The target is a Nudix hydrolase domain-containing protein from Balneolaceae.

Target sequence: MRMRKRRETVLIKKRIKRPIRRARTIKRIDVTQLTAAGGVLYRPADDELLVLLIFRNGVWDLPKGKAEKDESVEECAAREVAEEAGIPEPVIETFLCSTYHEYDMNGKRYGKTTHWYSMREATVSEMQPQREEGITKVEWTSLHEAINKTGYENLKTVLIAFAGVTEDRAGG

Starting binder: SREERIKETLEELKEILEENFKDEERREELLSLFRGILKGNLIMGPSMPYILKNYFKDKPEAFKEVMEILKRFLQ

Modelled complex:
């Protein structure tokens, strides 16, 4: 008798659940913040500037990557350029800008802030693309060509910001 | 909507560029910067006013106009 009464009560109580409050909470979107850094490694060549581009995922890109634990964004930028282009760590020159974008992955929303620096070579050395990261080419490209060659709008804006720091843009 | 505000603001900025820059390539470069700022893809930090000032160095009234429009939008 006790068992029968208990089973009926449990079944009735389970039919009267209020899940509506969780539906309201699910509508809030939490954005996981990621920090990355990279840069415009450049060198003068005659009457122009050359910038270093990497080729990854079928597009030309600037070298960049996620910051490691206890690493400053400047340290991250120099390290990622060195790793991805297979060169000694470059010398950070100046801060250019930060870019931000959000994206969805596996049902989670990420916001990535990338801090961009101009850089000079510490020494002239041969370059080797970091193939384990999917980088198949590294090239010196004129700044004008690099602005028009990239497949990414945010990369174009970084290179345009670099032009604004390094060239006389008055006139036109 | 925010998308409509971005579009209207870009058209206002584009008119200023057409009045001050004859080089179409330079205007497209500046529009790329403005679009990044208005969409929130390029963070308006301490370096960006300096960069924009260099583009507008010989056009100080246009620079003031652009900065006022950007500040008004970002409020």
């Amino acid at each position: 008798m006790r068992m029968r009464k208990r089973r009926e009560t449990v079944l009735i109580k389970k039919r009267i659940k209020r899940p509506i409050r969780r539906a309201r909470t699910i509508k809030r979107i939490d954005v996981t913040q990621l920090t990355a850094a990279g840069g415009v490694l450049y060198r003068p060549a005659d009457d122009e500037l050359l910038v270093l581009l990497i080729f990854r995922n079928g597009v030309w890109d600037l070298p960049k990557g996620k910051a490691e634990k206890d690493e400053s964004v400047e340290e991250c930028a120099a390290r990622e350029v060195a790793e991805e282009a297979g060169i000694p760590e470059p010398v950070i020159e100046t801060f250019l800008c930060s870019t931000y974008h959000e994206y969805d992955m596996n049902g989670k929303r990420y916001g990535k802030t990338t801090h961009w620096y101009s850089m000079r070579e510490a020494t002239v050395s041969e370059m080797q693309p970091q193939r384990e990261e999917g980088i198949t080419k590294v090239e010196w490209t004129s700044l004008h060509e690099a602005i028009n060659k990239t497949g990414y709008e945010n990369l174009k804006t970084v290179l345009i910001a670099f032009a604004g720091v390094t060239e006389d843009r008055a006139g036109g | 909507s925010r998308e409509e505000r971005i579009k209207e603001t870009l058209e206002e900025l584009k008119e200023i560029l057409e009045e001050n820059f004859k080089d179409e390539e330079r205007r497209e470069e500046l529009l790329s910067l403005f679009r990044g700022i208005l969409k929130g893809n390029l963070i308006m930090g301490p370096s960006m006013p300096y960069i924009l000032k260099n583009y507008f160095k010989d056009k100080p009234e246009a620079f003031k106009e652009v900065m006022e429009i950007l500040k008004r939008f970002l409020q």

Structures and binding outcomes alike are predictions computed from models of the binder and target together; nothing here has been measured.

## R26->D

The R26->D mutant shows much reduced predicted binding to the target, so the parent sequence stays as it is. R26 sits on the binder's second helix, where its side chain hydrogen-bonds to the backbone of target R169 and G171, even with the like charge of R169 nearby. D26 has no steady contact with the target. The whole pose shifts, and binder E29 loses its salt bridge with target R169. New contacts from binder Y50 and N54 to target D168 don't make up for this in the prediction. Probably the shorter, acidic side chain can't replace what arginine was doing.

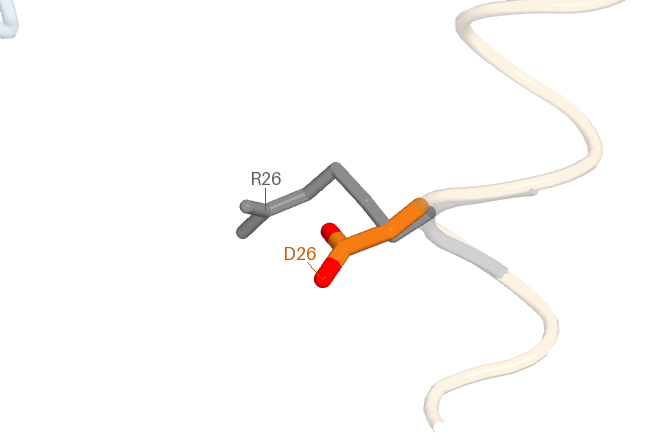
Close-up of R26->D, with the old side chain in gray and the new one in orange; no target residue is near enough to be drawn in blue. Dashes in these pictures mark polar contacts in a single prediction; the description keeps to bonds found in a majority of the models.

## R26->I + L42->I

If R26->I + L42->I goes ahead, the parent sequence will be by far the better binder of the target, according to the prediction. It is kept. I26 still touches target R169 but can't make arginine's hydrogen bonds to the backbone. In the loop before helix 3, L42 rests against target C97, while I42 turns up against T99 and T157 instead. Binder S32 and R35 also lose their polar contacts with target E153. Losing polar contacts may be part of the cost, but the two swaps came together, so neither can be blamed alone.

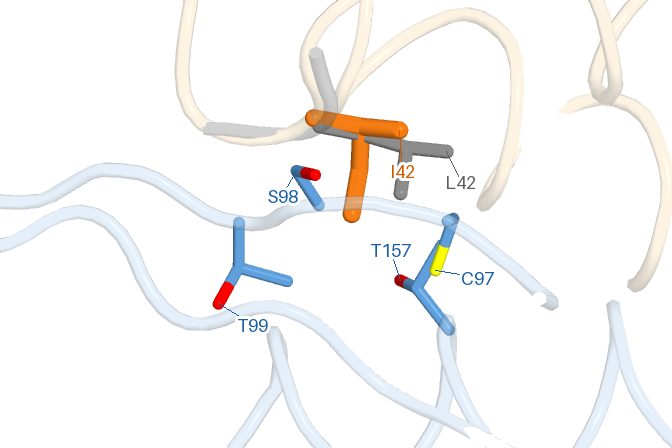
Close-up of L42->I, with target residues C97, S98, T99 and T157.

## S47->L

Here S47->L is predicted to lower binding sharply, and the parent sequence stands. S47, on helix 3, lies against target F95, and its small hydroxyl side chain hydrogen-bonds to the backbone of L96. Leucine is bulkier and can't form that hydrogen bond, which may be why it suits this spot so badly. The model finds no reliable placement for L47, so its new contacts can't be read.

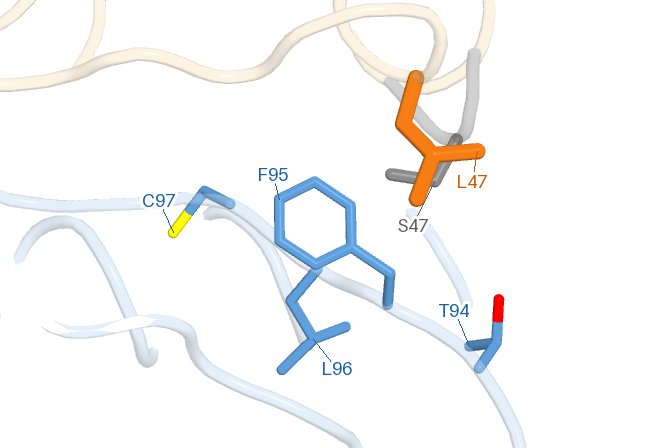
Close-up of S47->L, with target residues T94, F95, L96 and C97.

## K22->R

Probably, K22->R leaves the binder binding the target just as tightly, as far as the model can tell. The parent sequence is unchanged. K22 is in a loop and meets target G172 through a hydrogen bond between the two backbones. R22 keeps that bond. Since the side chain takes no part in it, and the positive charge is kept, a flat result is unsurprising.

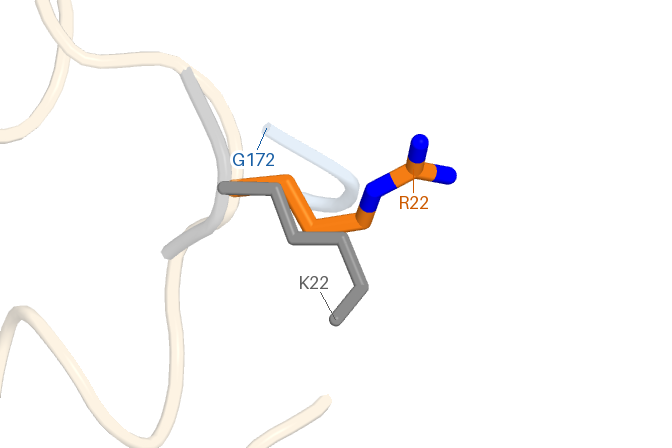
Close-up of K22->R, with target residue G172.

## E15->K + E29->Y

The E15->K + E29->Y mutant shows improved predicted binding to the target, and both swaps are carried forward. Residue 15, on helix 1, has no steady contact with the target before or after. On helix 2, E29 touches target I160 and forms a salt bridge with R169. Y29 gives up that salt bridge and lies against I147 and I160. Binder R26 and K57 now both form salt bridges with target E167, though S32 loses its hydrogen bond to E153. A large aromatic side chain plausibly suits the two isoleucines better than a charged one, but E15->K was never tested apart.

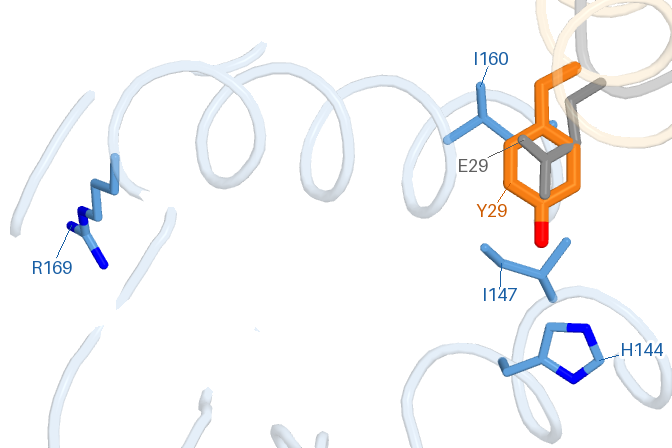
Close-up of E29->Y, with target residues H144, I147, I160 and R169.

## S47->N + Y55->R

If S47->N + Y55->R goes ahead, the new parent sequence will be the better binder of the target by a wide predicted margin. It is kept. Both residues are on helix 3. S47 holds its place by target F95 and the L96 backbone, while Y55 lies against I160 and G164 and hydrogen-bonds to their backbones. The model places neither N47 nor R55 reliably. Arginine brings charge and loses the aromatic ring, and asparagine is larger than serine; either could hurt, and the pair can't be separated here.

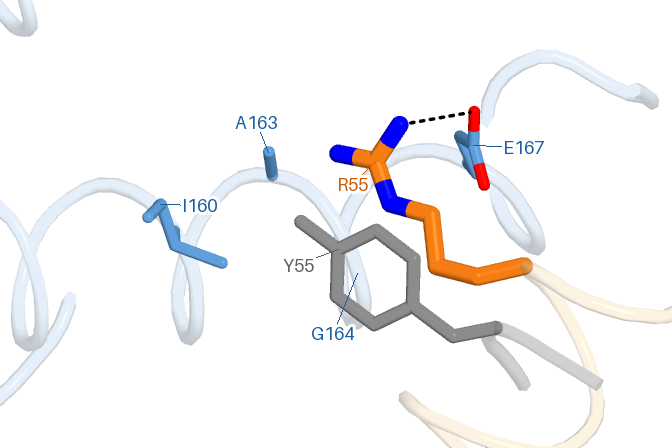
Close-up of Y55->R, with target residues I160, A163, G164 and E167.

## S32->I

Here S32->I is predicted to raise binding, and it joins the parent sequence. S32 is on helix 2, in the middle of the interface, but makes only loose contact with target E153, K156, T157 and I160. I32 settles against T157 and I160. This swap was made alone, so the predicted gain is its own. The likely reason is that a larger, greasy side chain fills space beside I160 that serine leaves mostly unused.

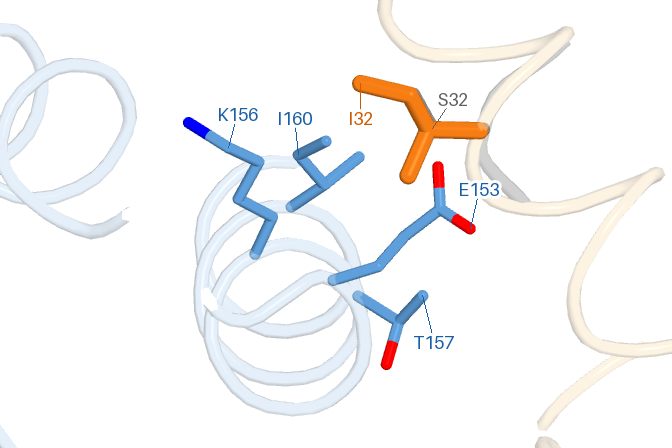
Close-up of S32->I, with target residues E153, K156, T157 and I160.

## R35->E + N54->L

Probably, R35->E + N54->L leaves the binder binding the target about as tightly, by the model's estimate, and the parent sequence stays. R35, on helix 2, forms a salt bridge with target E153; E35, now carrying the same charge as E153, has no steady contact. N54, on helix 3, hydrogen-bonds to the backbone of G164, while L54 lies against V165 and D168. The new contacts may offset the lost ones, though the pair alone can't show it.

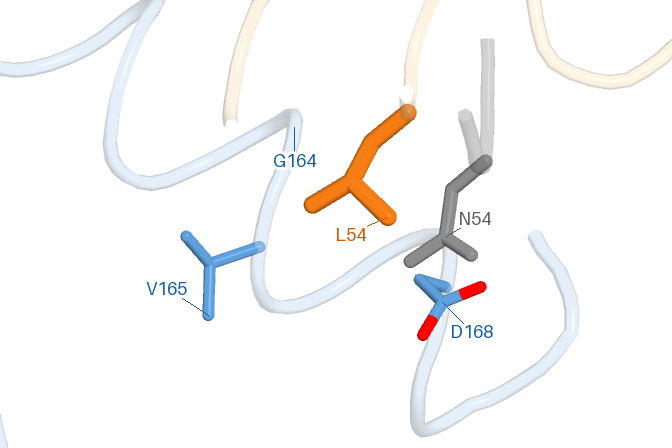
Close-up of N54->L, with target residues G164, V165 and D168.

## I51->L

The I51->L mutant shows reduced predicted binding to the target, so isoleucine stays. I51 is on helix 3, against target A161 and V165. L51 keeps A161 but loses V165, and binder I32 loses its contact with T157. Leucine is just as greasy and the same size, so the difference probably lies in its shape.

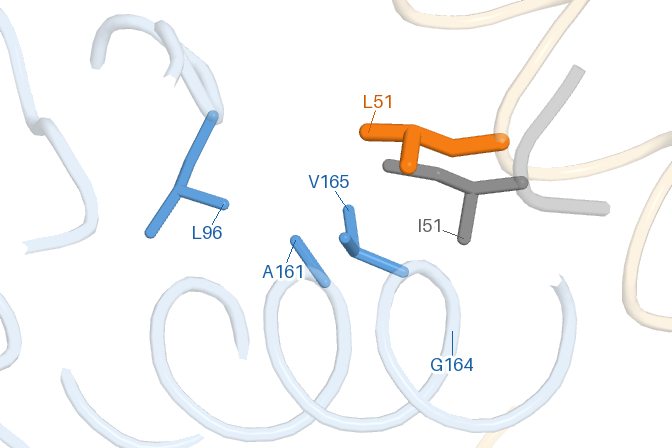
Close-up of I51->L, with target residues L96, A161, G164 and V165.

## R35->N + N54->H

If R35->N + N54->H goes ahead, the parent sequence will be the better binder of the target, the model predicts. It is retained. N35 has no steady contact, so the salt bridge with target E153 is gone. H54 seems to do well locally, touching G164 and E167 and hydrogen-bonding to E167. But binder R26 loses its own salt bridge with E167, and Y55 loses its hydrogen bond to the G164 backbone. One new contact may have come at the expense of others.

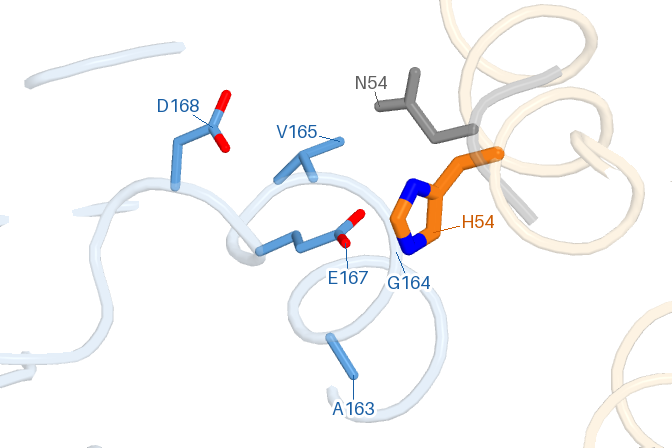
Close-up of N54->H, with target residues A163, G164, V165, E167 and D168.

## E25->D + R35->H

Here E25->D + R35->H is predicted to keep binding steady, and the parent sequence is unchanged. E25, on helix 2, hydrogen-bonds to target H144; the shorter D25 hardly reaches it. H35 likewise has only marginal contact with E153. The pose shifts, and binder Y29 picks up a hydrogen bond to H144, which may compensate.

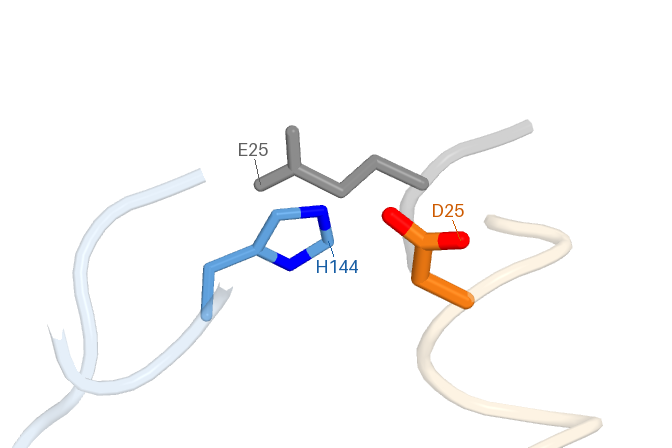
Close-up of E25->D, with target residue H144.

## R2->H

Probably, R2->H leaves the binder binding the target just as tightly in the model's view; the parent sequence stays. Residue 2 is near the start of helix 1 and has no steady contact with the target as either arginine or histidine, which fits the flat result.

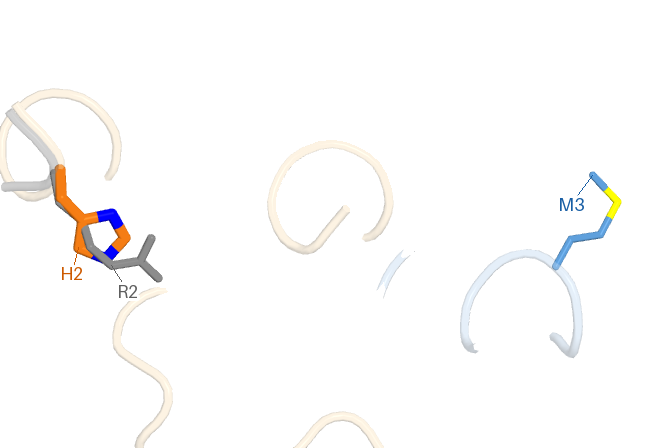
Close-up of R2->H, with target residue M3.

## I43->M + I51->P

The I43->M + I51->P mutant shows reduced predicted binding to the target, and the parent sequence is kept. In the loop, M43 keeps the backbone hydrogen bond to target S98 and adds contact with T99. On helix 3, P51 still touches A161 and V165 and gains L96. Yet nearby S47 loses both F95 and the L96 backbone. Proline fits poorly inside helices, so it is a reasonable suspect, but the swaps weren't separated.

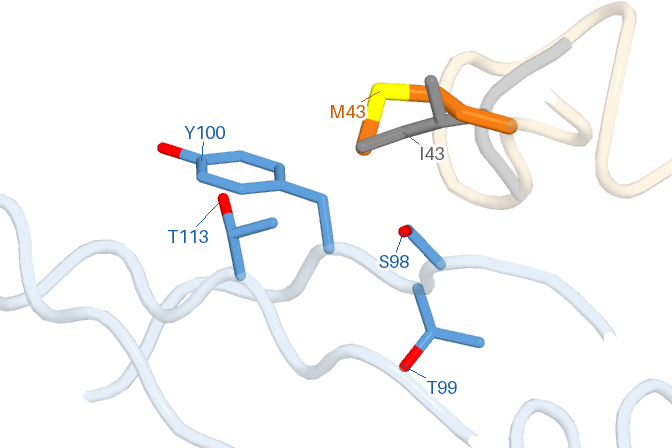
Close-up of I43->M, with target residues S98, T99, Y100 and T113.

## E25->Q + L33->I

If E25->Q + L33->I goes ahead, the parent sequence will be roughly matched as a predicted binder of the target. It stays. Q25 loses the hydrogen bond to target H144, and Y29 again gains one. I33 touches T157 and I160 just as L33 does on helix 2, so one medium-sized greasy side chain seems to stand in for another.

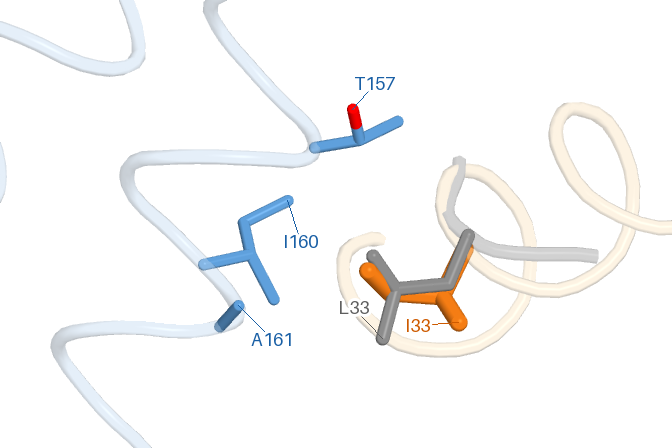
Close-up of L33->I, with target residues T157, I160 and A161.

## R26->K + L33->Y

Here R26->K + L33->Y is predicted to lower binding, and the parent sequence holds. K26 keeps the positive charge but not the salt bridge with target E167. Y33 touches T157, I160 and A161, more than leucine did. Still, the pose shifts, and binder I32 and Y55 each lose a contact. Tyrosine's bulk may disturb its neighbors, though this pair doesn't prove it.

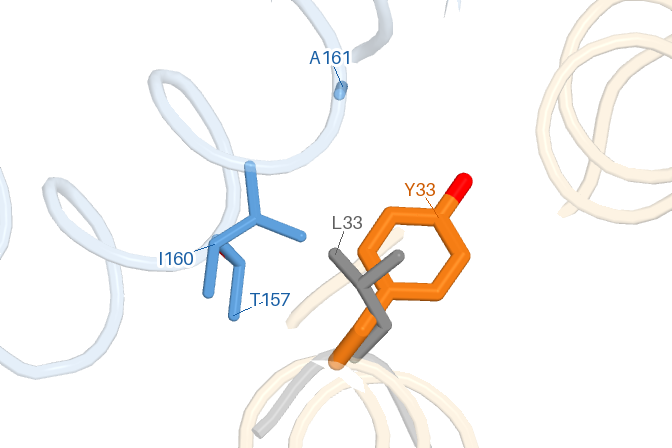
Close-up of L33->Y, with target residues T157, I160 and A161.

## N54->L + K64->E

Probably, N54->L + K64->E leaves the binder binding the target about as tightly, the model suggests, and the parent sequence remains. L54 again trades the G164 backbone hydrogen bond for contact with V165 and D168. Residue 64, on helix 4, has no steady target contact either way. Small gains and losses elsewhere appear to balance.

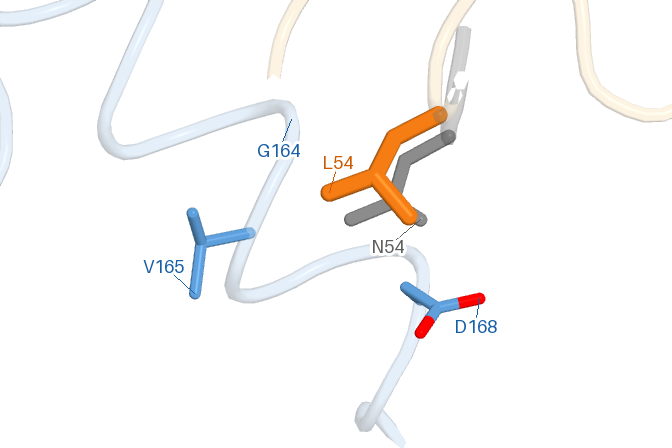
Close-up of N54->L, with target residues G164, V165 and D168.

## R26->L

The R26->L mutant shows essentially unchanged predicted binding to the target, so the parent sequence stays. L26 loses the salt bridge with target E167 and finds no steady contact to replace it. In this parent, that salt bridge appears to contribute little.

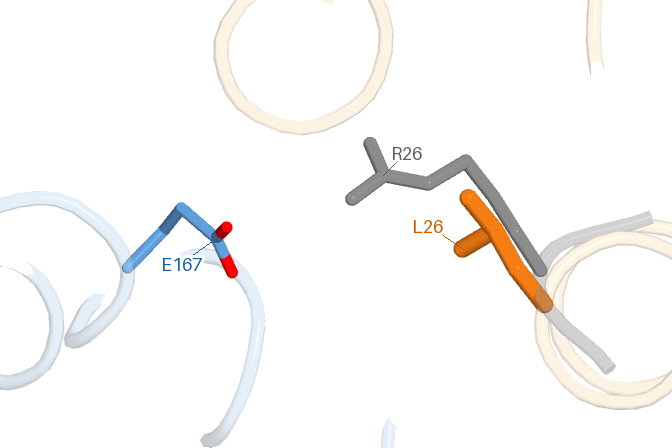
Close-up of R26->L, with target residue E167.

## Y55->F

If Y55->F goes ahead, the parent sequence will be about matched as a predicted binder of the target. It is not replaced. F55 loses the hydrogen bonds to the backbone of I160 and G164 but still lies against both, and adds A163. The aromatic ring probably matters more here than the hydroxyl.

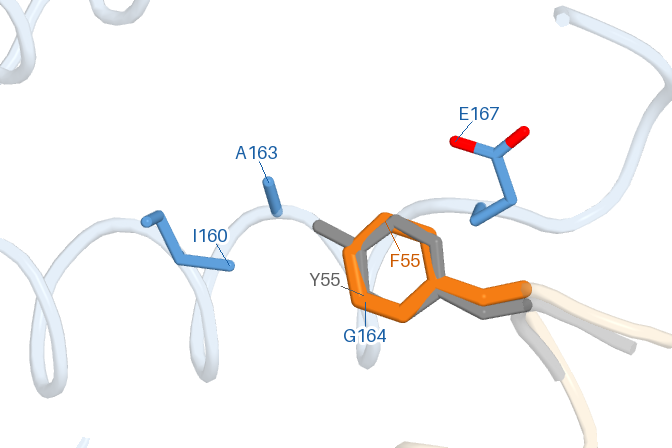
Close-up of Y55->F, with target residues I160, A163, G164 and E167.

## The final sequence

The overall best is the starting binder with E15->K, E29->Y and S32->I, predicted to bind better than the start.

Final binder: SREERIKETLEELKKILEENFKDEERREYLLILFRGILKGNLIMGPSMPYILKNYFKDKPEAFKEVMEILKRFLQ

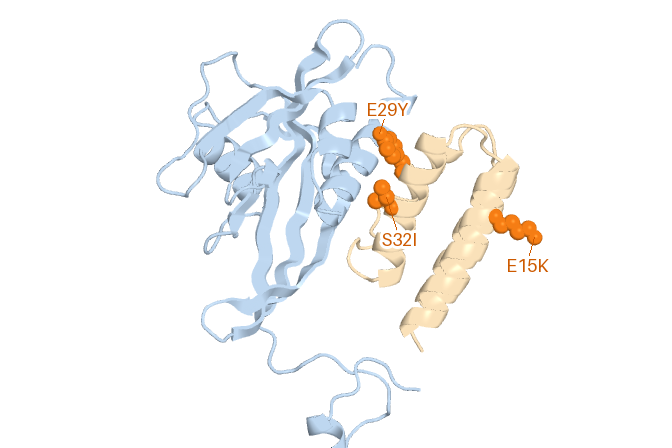
The whole final complex, with the target in pale blue, the binder in pale orange and the side chains that differ from the start as orange spheres.

## What this target wants from a binder

The predictions favor a greasy face on helix 2, set against target I147, T157 and I160. Isoleucine at 32 is the clearest case, since it was tested alone. Tyrosine at 29 looks good too, though it arrived with E15->K. At 33, leucine or isoleucine seems to serve; tyrosine is doubtful.

Helix 3 is less forgiving. Position 47 favors small serine beside F95 and L96: leucine alone is predicted to be very costly, and asparagine fared badly in a pair. Position 51 favors isoleucine over leucine, with proline a likely risk. Position 55 favors an aromatic side chain, tyrosine or phenylalanine, and arginine there is suspect.

The polar edge is looser. At 26, aspartate is best avoided, on the evidence of the starting binder, but leucine was tolerated in the later parent. Positions 25, 35 and 54 each accepted some swaps, always in pairs, so their individual effects remain uncertain. A new contact is no guarantee of a better prediction: several mutants gained one and still fell behind.